# Designing a nanobody against ribonuclease P protein

The target is the ribonuclease P protein component of *Clostridium acetobutylicum*.

Target sequence: MKENRIRKNAEFRRVYRKGKSFSNRLLVLYVYKNYILKDINRIGISVSKKVGKSVVRSRVKRLIGESYRLNSSNLKKGHDFVIIARTACNGKRYSDIEDSIKNLFNKAGLVIYDEKNIT

Starting nanobody, numbered sequentially along the chain: QVQLVETGGGLVQPGGSLRLSCTASGFIDDAGKLTWYRQAPGKQRELVAVIIAIFNDINYTDSVRGRFTISRDNTKNMVYLQMNSLKPEDTAVYYCNVMGSDSWGQGTQVTVSS

Predicted complex (target, then binder):
């Protein structure tokens, strides 16, 4: 499944300027409620130049994108996200990035849990 | 957990200048949003200035544009607000916020009075 990407710079800027932020050691997540696109989530990804050279930054960006794509189906809809990779992402494995992304969406209260198993 | 300490406030005459400092105990890098807010008595806390270094994005509320300058020094974990041409309307407690934290410092009082 292909994730929806933020294409316009102004929309990307709106998310980090107006959105609420959540962070851990690897990533920063900005969350903005999109009152127009209520049925989808969109994502923008940026990697700090301090993470490394272009090849390193491209790899980190791909890992973030893939992790989001594989772990976004259970998120509340109607949001624009911006994820920024911090310097500690250099050399990290997919599993490290995946754990970081899951942690941030949980901190943001955006994960939808199966209510059938609540005791 | 980021801890924040604002300093540099004081009493000044209209037209005067102050430089506020914000010391953060946590890690600051280019990815985080760094902001100054202010709150006058009986009013809501309002955004004054924001910087997000990874995007080269600096912005100000209209009432301070051209008079205030936000800056940072990551080597010292410091955020600054240079306030020039101060007006009585700038009287408030000033707060910094780093990385969108829900934690707030005590703030630093700025009083502009003749």
């Amino acid at each position: 499944m292909k994730e929806n990407r933020i294409r316009k710079n102004a929309e990307f800027r709106r998310v980090y300027r107006k959105g609420k932020s959540f962070s851990n050691r690897l990533l920063v997540l900005y969350v903005y409620k999109n009152y127009i696109l209520k049925d989808i989530n969109r994502i923008g990804i940026s990697v700090s130049k301090k993470v490394g050279k272009s090849v390193v930054r491209s790899r980190v960006k791909r890992l973030i994108g893939e992790s989001y794509r594989l772990n976004s189906s259970n998120l509340k809809k109607g949001h624009d996200f911006v994820i920024i990779a911090r310097t500690a992402c250099n050399g990290k494995r997919y599993s490290d990035i995946e754990d970081s992304i899951k942690n941030l969406f949980n901190k943001a209260g955006l994960v939808i849990y199966d209510e059938k198993n609540i005791t | 957990q980021v801890q924040l300490v604002e300093t540099g406030g004081g009493l000044v005459q209209p037209g005067g200048s102050l430089r506020l400092s914000c010391t953060a105990s946590g890690f600051i890098d280019d990815a985080g949003k760094l902001t100054w807010y202010r709150q006058a008595p009986g009013k809501q806390r309002e955004l004054v200035a924001v910087i997000i270094a990874i995007f080269n994005d600096i912005n100000y509320t209209d009432s301070v544009r051209g008079r205030f300058t936000i800056s940072r020094d990551n080597t010292k974990n410091m955020v600054y607000l240079q306030m020039n041409s101060l007006k009585p309307e700038d009287t408030a407690v000033y707060y910094c916020n780093v990385m969108g934290s829900d934690s707030w410092g005590q703030g630093t009082q700025v009083t502009v009075s003749s």

All structures and effects on binding described here are computed predictions, not laboratory measurements.

## Mutant 1

Problem: The starting nanobody is the first template. Its CDR2 residue Ile54 rests against target Ser48 and Ile84, while its Asp57 touches target Tyr16 and forms a salt bridge with Arg17. What does Ile54→Tyr/Asp57→Val do?

Solution: It is predicted to diminish binding, so the template stays. The model cannot place this mutant reliably. Crowding at 54 or the lost charge at 57 could be responsible.

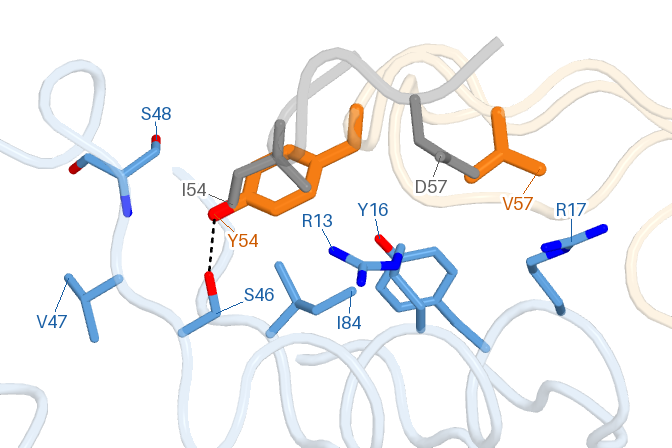
Ile54→Tyr/Asp57→Val, with old side chains in gray, new ones in orange, and target residues including Tyr16, Arg17, Ser48 and Ile84 in blue. Here and below, any dashes link polar atoms that lie close in one sampled model; the description keeps to bonds found in a majority of the models.

## Mutant 2

Problem: Binder Gly32, in CDR1, only grazes target Tyr30. What follows from Gly32→Tyr?

Solution: The change is predicted to stabilize the complex greatly and enters the template. The ring lies against target Val28 and Arg86, with a hydrogen bond to Arg86, and binder Ala31 now also reaches Val28. Tyrosine probably fills space that glycine leaves empty.

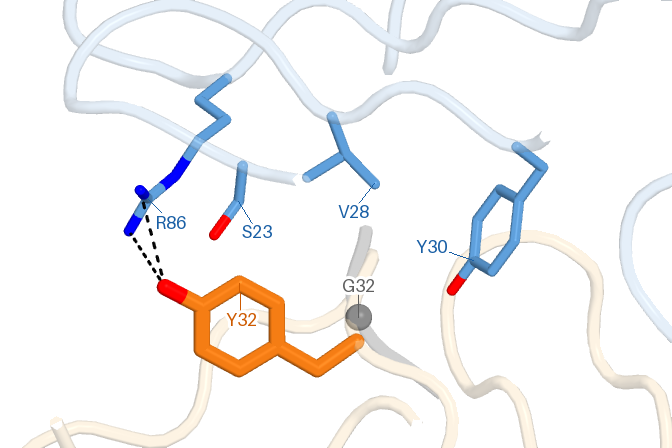
Gly32→Tyr beside target Ser23, Val28, Tyr30 and Arg86.

## Mutant 3

Problem: Binder Leu34, in CDR1, has no consistent contact with the target. Does Leu34→Tyr matter?

Solution: By the model, this mutant is less likely to bind than the template and is dropped. Tyrosine makes no lasting contact either, so the interface contacts do not explain the loss.

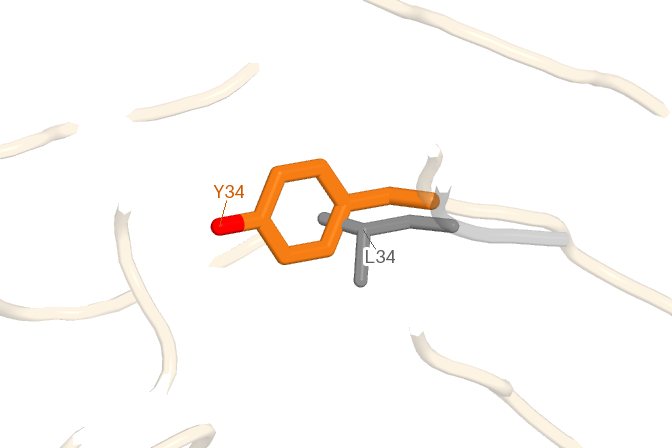
Leu34→Tyr, with no target residue close enough to draw.

## Mutant 4

Problem: Binder Tyr32 contacts target Val28 and Arg86, while Asn56 in CDR2 has no regular target partner. How does Tyr32→Val/Asn56→Gly fare?

Solution: The pair is predicted to destabilize the complex severely and is discarded. Val32 merely brushes target Tyr30 and Arg86, and binder Ala31 loses target Val28. The missing ring is a plausible cause, though glycine may also loosen CDR2.

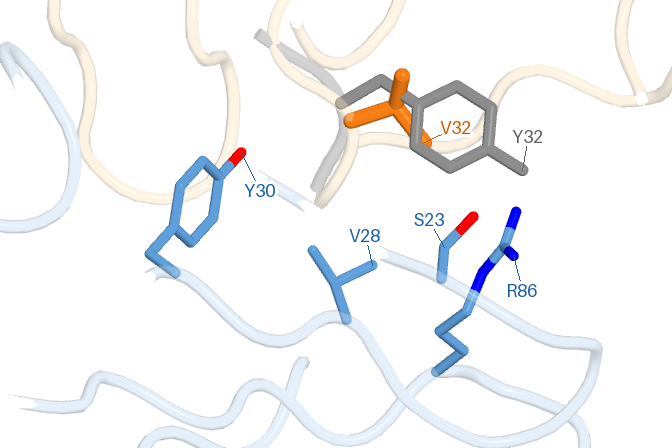
Tyr32→Val near target Ser23, Val28, Tyr30 and Arg86.

## Mutant 5

Problem: Binder Ile54 sits against target Ser48 and Ile84. What is the effect of Ile54→Val?

Solution: Predicted binding is essentially unchanged, and the template keeps isoleucine. Valine reaches the same partners, suggesting that the extra carbon adds little.

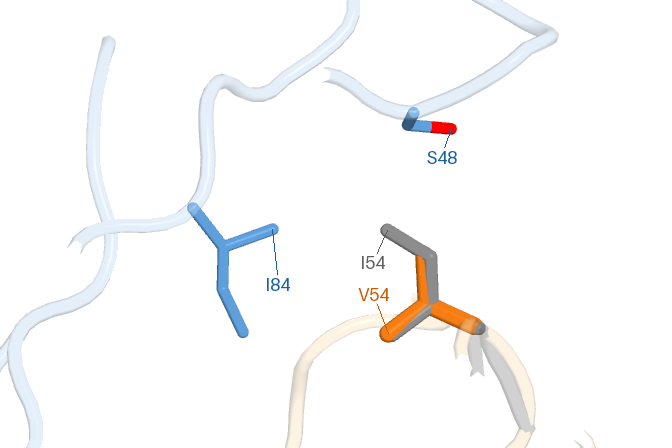
Ile54→Val with target Ser48 and Ile84.

## Mutant 6

Problem: Binder Ile52, in CDR2, leans on target Tyr16. What happens with Ile52→Met?

Solution: The model finds the mutant about as likely to bind, so the template stands. The flexible methionine keeps target Tyr16 and adds Tyr30, while binder Asp57 gains a hydrogen bond to Tyr16. Extra contacts need not improve a design.

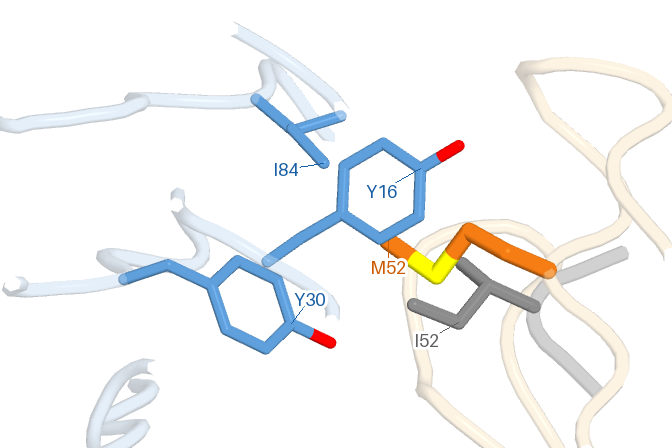
Ice-level close-up of Ile52→Met with target Tyr16, Tyr30 and Ile84.

## Mutant 7

Problem: Binder Tyr32 meets target Val28 and Arg86, and binder Ile54 meets target Ser48 and Ile84. How does Tyr32→Trp/Ile54→Asn compare?

Solution: Predicted stability stays about level, and neither change is kept. Trp32 lies against target Arg86 and hydrogen-bonds to Ser23. Asn54 touches target Ile84 and hydrogen-bonds to Ser46. Both seem tolerated, although their effects could offset each other.

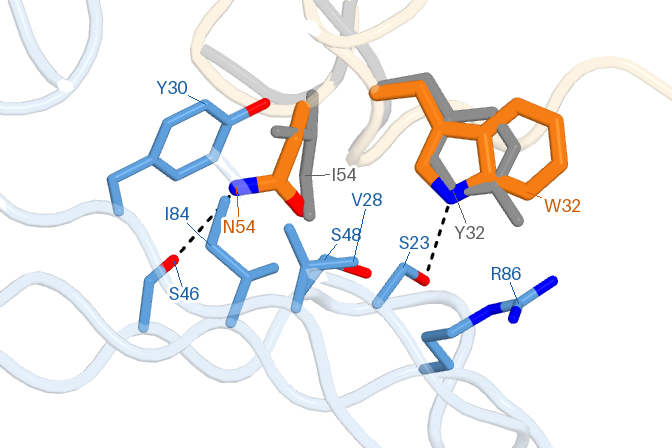
Tyr32→Trp/Ile54→Asn among target Ser23, Val28, Ser46, Ile84 and Arg86.

## Mutant 8

Problem: Phe27 in CDR1 skims target Arg86, and Asn59 in CDR2 rests on target Arg17. What comes of Phe27→Glu/Asn59→Gln?

Solution: The pair is predicted to leave binding much the same and is not adopted. Glu27 finds no stable partner, and Gln59 still touches target Arg17. Both positions appear peripheral.

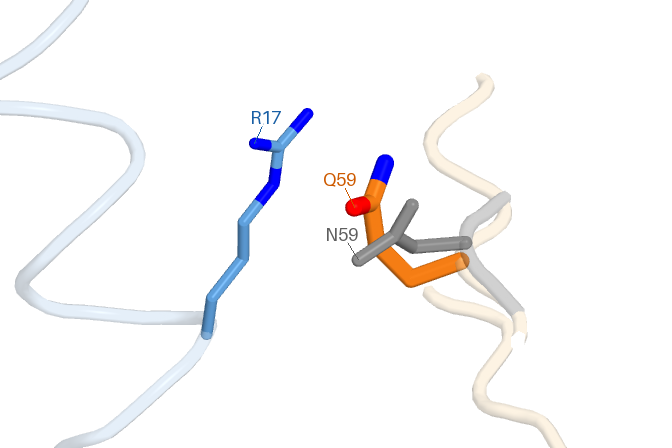
Asn59→Gln next to target Arg17.

## Mutant 9

Problem: Binder Asp30, in CDR1, forms a salt bridge with target Lys50. Binder Asp57 does so with target Arg17 and also touches Tyr16. What does Asp30→Ile/Asp57→Arg do?

Solution: It is predicted to diminish binding sharply, so both aspartates stay. Ile30 still touches target Lys50 and Arg57 touches target Tyr16, but the salt bridges vanish, and binder Ala31 and Ile54 lose target Ile84. These basic target residues probably favor acidic partners, though the loss cannot be apportioned between the changes.

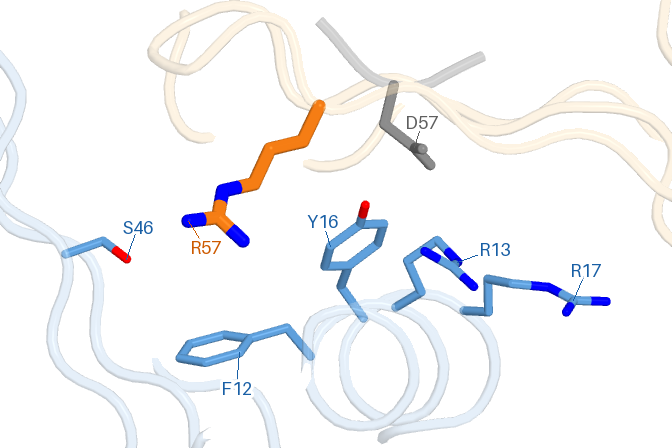
Asp57→Arg near target Phe12, Arg13, Tyr16 and Arg17.

## Mutant 10

Problem: Binder Ile58, in CDR2, makes no persistent target contact. Does Ile58→Thr matter?

Solution: The change is predicted to boost binding and joins the template. Thr58 only grazes target Arg17. Elsewhere, binder Tyr32 gains target Ser23, and Met99 in CDR3 gains target Tyr30 but loses its backbone hydrogen bond to Ser21. These shifts offer no clear explanation, and the effect may be indirect.

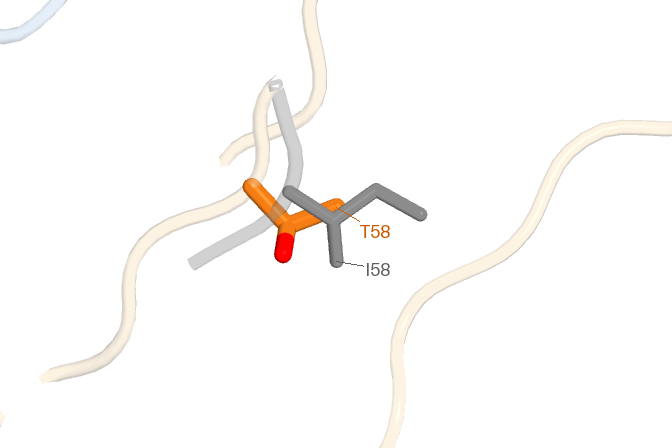
Ile58→Thr, with no target residue near enough to show.

## Mutant 11

Problem: Binder Asp57 touches target Tyr16 and pairs with the positive charge of Arg17. What follows from Asp57→Asn?

Solution: The mutant is far less likely to bind, by the model, and is set aside. Asn57 touches target Arg13 and hydrogen-bonds to Tyr16, but the salt bridge is gone, as is binder Lys33's hydrogen bond to the target Arg17 backbone. Because asparagine nearly matches aspartate in size, the negative charge is probably what counts.

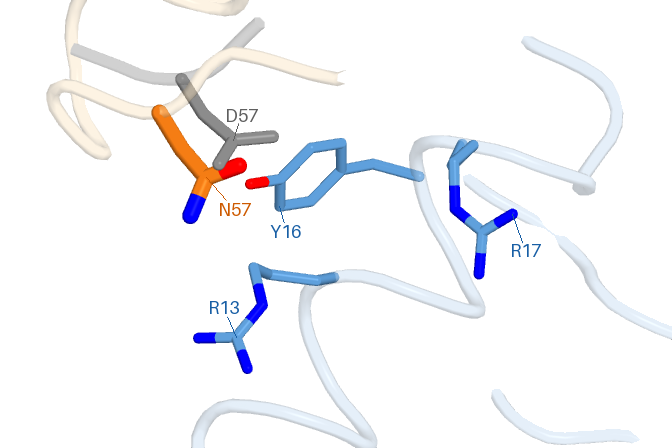
Asp57→Asn with target Arg13, Tyr16 and Arg17.

## Mutant 12

Problem: Binder Tyr32 contacts target Ser23, Val28 and Arg86. Phe55 in CDR2 nestles among target Phe12, Tyr16, Ser46 and Ile84. How does Tyr32→Ile/Phe55→Ile fare?

Solution: The pair is predicted to destabilize the complex greatly, and the template holds. Ile32 hardly reaches the target, and Ile55 retains only target Tyr16. Branched hydrophobic side chains apparently cannot replace both broad, flat rings, though neither change is isolated here.

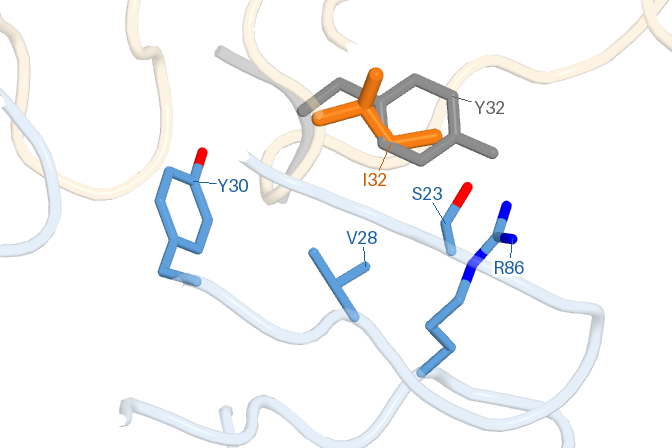
Tyr32→Ile beside target Ser23, Val28, Tyr30 and Arg86.

## Mutant 13

Problem: Binder Tyr32 hydrogen-bonds to target Arg86, and binder Phe55 covers the target patch around Phe12 and Tyr16. What happens with Tyr32→Asp/Phe55→Thr?

Solution: The model rates binding much less likely, and both changes are dropped. No dependable binding arrangement emerges, so new contacts cannot be assigned. Any attraction between Asp32 and target Arg86 presumably fails to make up for the lost rings.

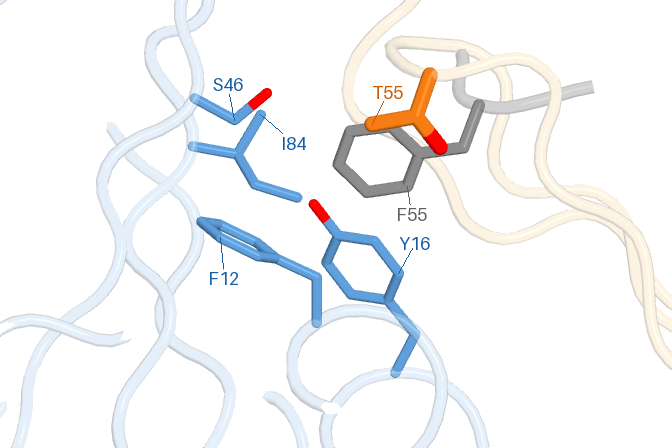
Phe55→Thr among target Phe12, Tyr16, Ser46 and Ile84.

## Mutant 14

Problem: Binder Asp29, in CDR1, lies against target Arg86 in a salt bridge. What is the effect of Asp29→Met?

Solution: It is predicted to diminish binding severely, so aspartate remains. The mutant's placement on the target is uncertain. Neutral methionine cannot form the salt bridge, which may help anchor CDR1.

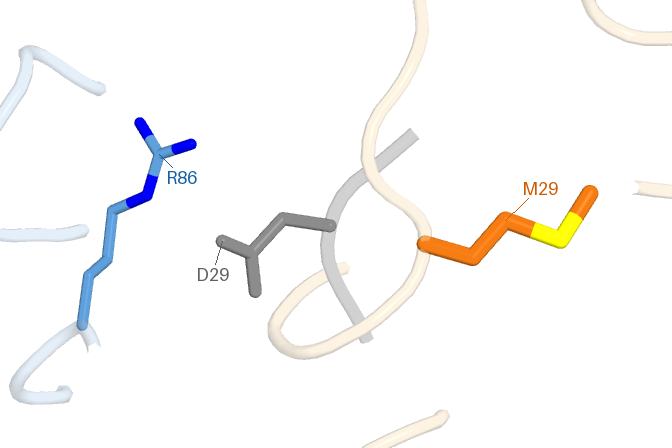
Asp29→Met next to target Arg86.

## Mutant 15

Problem: Binder Tyr32 touches target Ser23 and Val28 and hydrogen-bonds to Arg86. Its CDR1 neighbor Lys33 contacts target Tyr30 and hydrogen-bonds to the target backbone at Tyr16, Arg17 and Gly19. How does Tyr32→Phe/Lys33→Arg compare?

Solution: Together the changes are predicted to stabilize the complex, and this mutant becomes the template. Phe32 keeps the ring contacts without the hydrogen bond. Arg33 preserves lysine's interactions and also lies along target Arg17, while binder Met99 regains its bond to target Ser21. Arginine's broad guanidinium group may suit the backbone oxygens, but neither change can be credited alone.

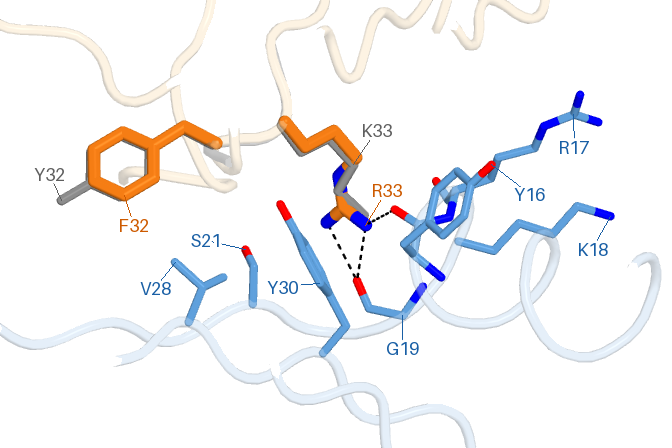
Tyr32→Phe/Lys33→Arg with target Tyr16, Arg17, Gly19, Val28 and Tyr30.

## Mutant 16

Problem: Binder Arg33 hydrogen-bonds to the target backbone at Tyr16, Arg17 and Gly19, and binder Ile54 touches target Ser48 and Ile84. What comes of Arg33→Phe/Ile54→Asn?

Solution: By the model, the mutant is far less likely to bind, and it is discarded. It cannot be positioned with confidence. Since Asn54 appears tolerated in mutant 7, suspicion falls on Phe33, whose ring cannot donate those hydrogen bonds.

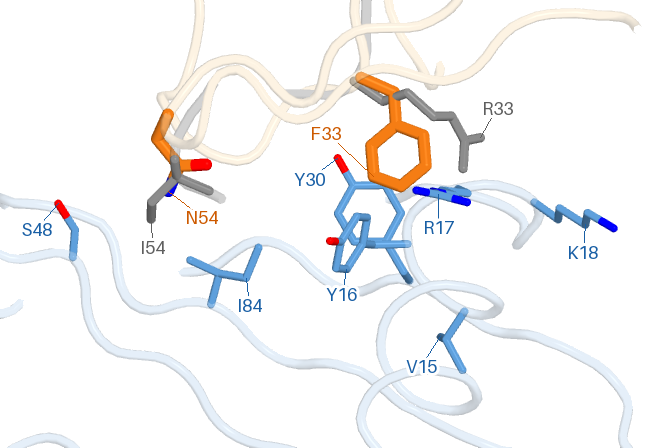
Arg33→Phe/Ile54→Asn laid onto the template's pose, near target Tyr16, Arg17, Tyr30, Ser48 and Ile84.

## Mutant 17

Problem: Binder Phe55 contacts target Phe12, Tyr16, Ser46 and Ile84. What does Phe55→Ser do?

Solution: It is predicted to destabilize the complex strongly and is not kept. Ser55 just brushes target Tyr16 and Ser46, and binder Asp57 loses its salt bridge to target Arg17. The ring likely both covers this largely hydrophobic patch and steadies CDR2.

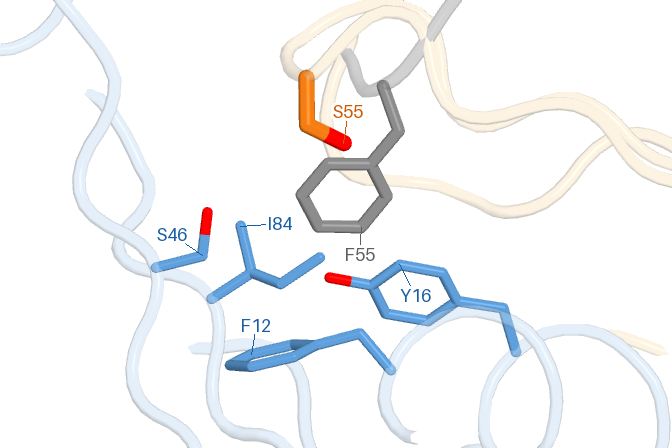
Phe55→Ser among target Phe12, Tyr16, Ser46 and Ile84.

## The final design

The best design is mutant 15, which carries Gly32→Phe/Lys33→Arg/Ile58→Thr relative to the start. It is predicted to be far more likely to bind than the starting nanobody, and its interface is modelled with confidence.

Final sequence: QVQLVETGGGLVQPGGSLRLSCTASGFIDDAFRLTWYRQAPGKQRELVAVIIAIFNDTNYTDSVRGRFTISRDNTKNMVYLQMNSLKPEDTAVYYCNVMGSDSWGQGTQVTVSS

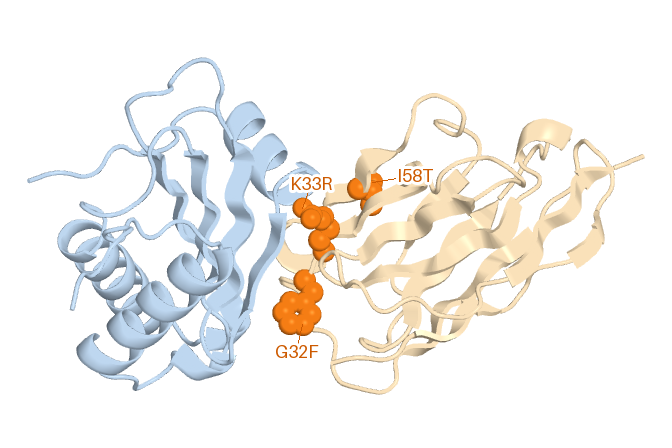
The final complex, with the target in pale blue, the binder in pale orange, and side chains that differ from the start as orange spheres.

## What this target wants from a binder

The predictions favor an interface carried by CDR1 and CDR2, with aromatic rings at binder position 32, against target Val28 and Arg86, and at 55, against target Phe12, Tyr16 and Ile84. Binder position 33 suits a long, basic hydrogen-bond donor facing the target backbone, and threonine is preferred to isoleucine at 58.

They also favor aspartates at binder positions 29 and 57, opposite target Arg86 and Arg17. The same may hold at 30, opposite target Lys50, though that position is never changed alone.

Binder positions 27, 52, 54 and 59 accept some variation. By the model, the things to avoid are neutralizing or reversing the interface aspartates, replacing the rings at 32 and 55 with smaller side chains, and placing tyrosine at 34 or, probably, phenylalanine at 33.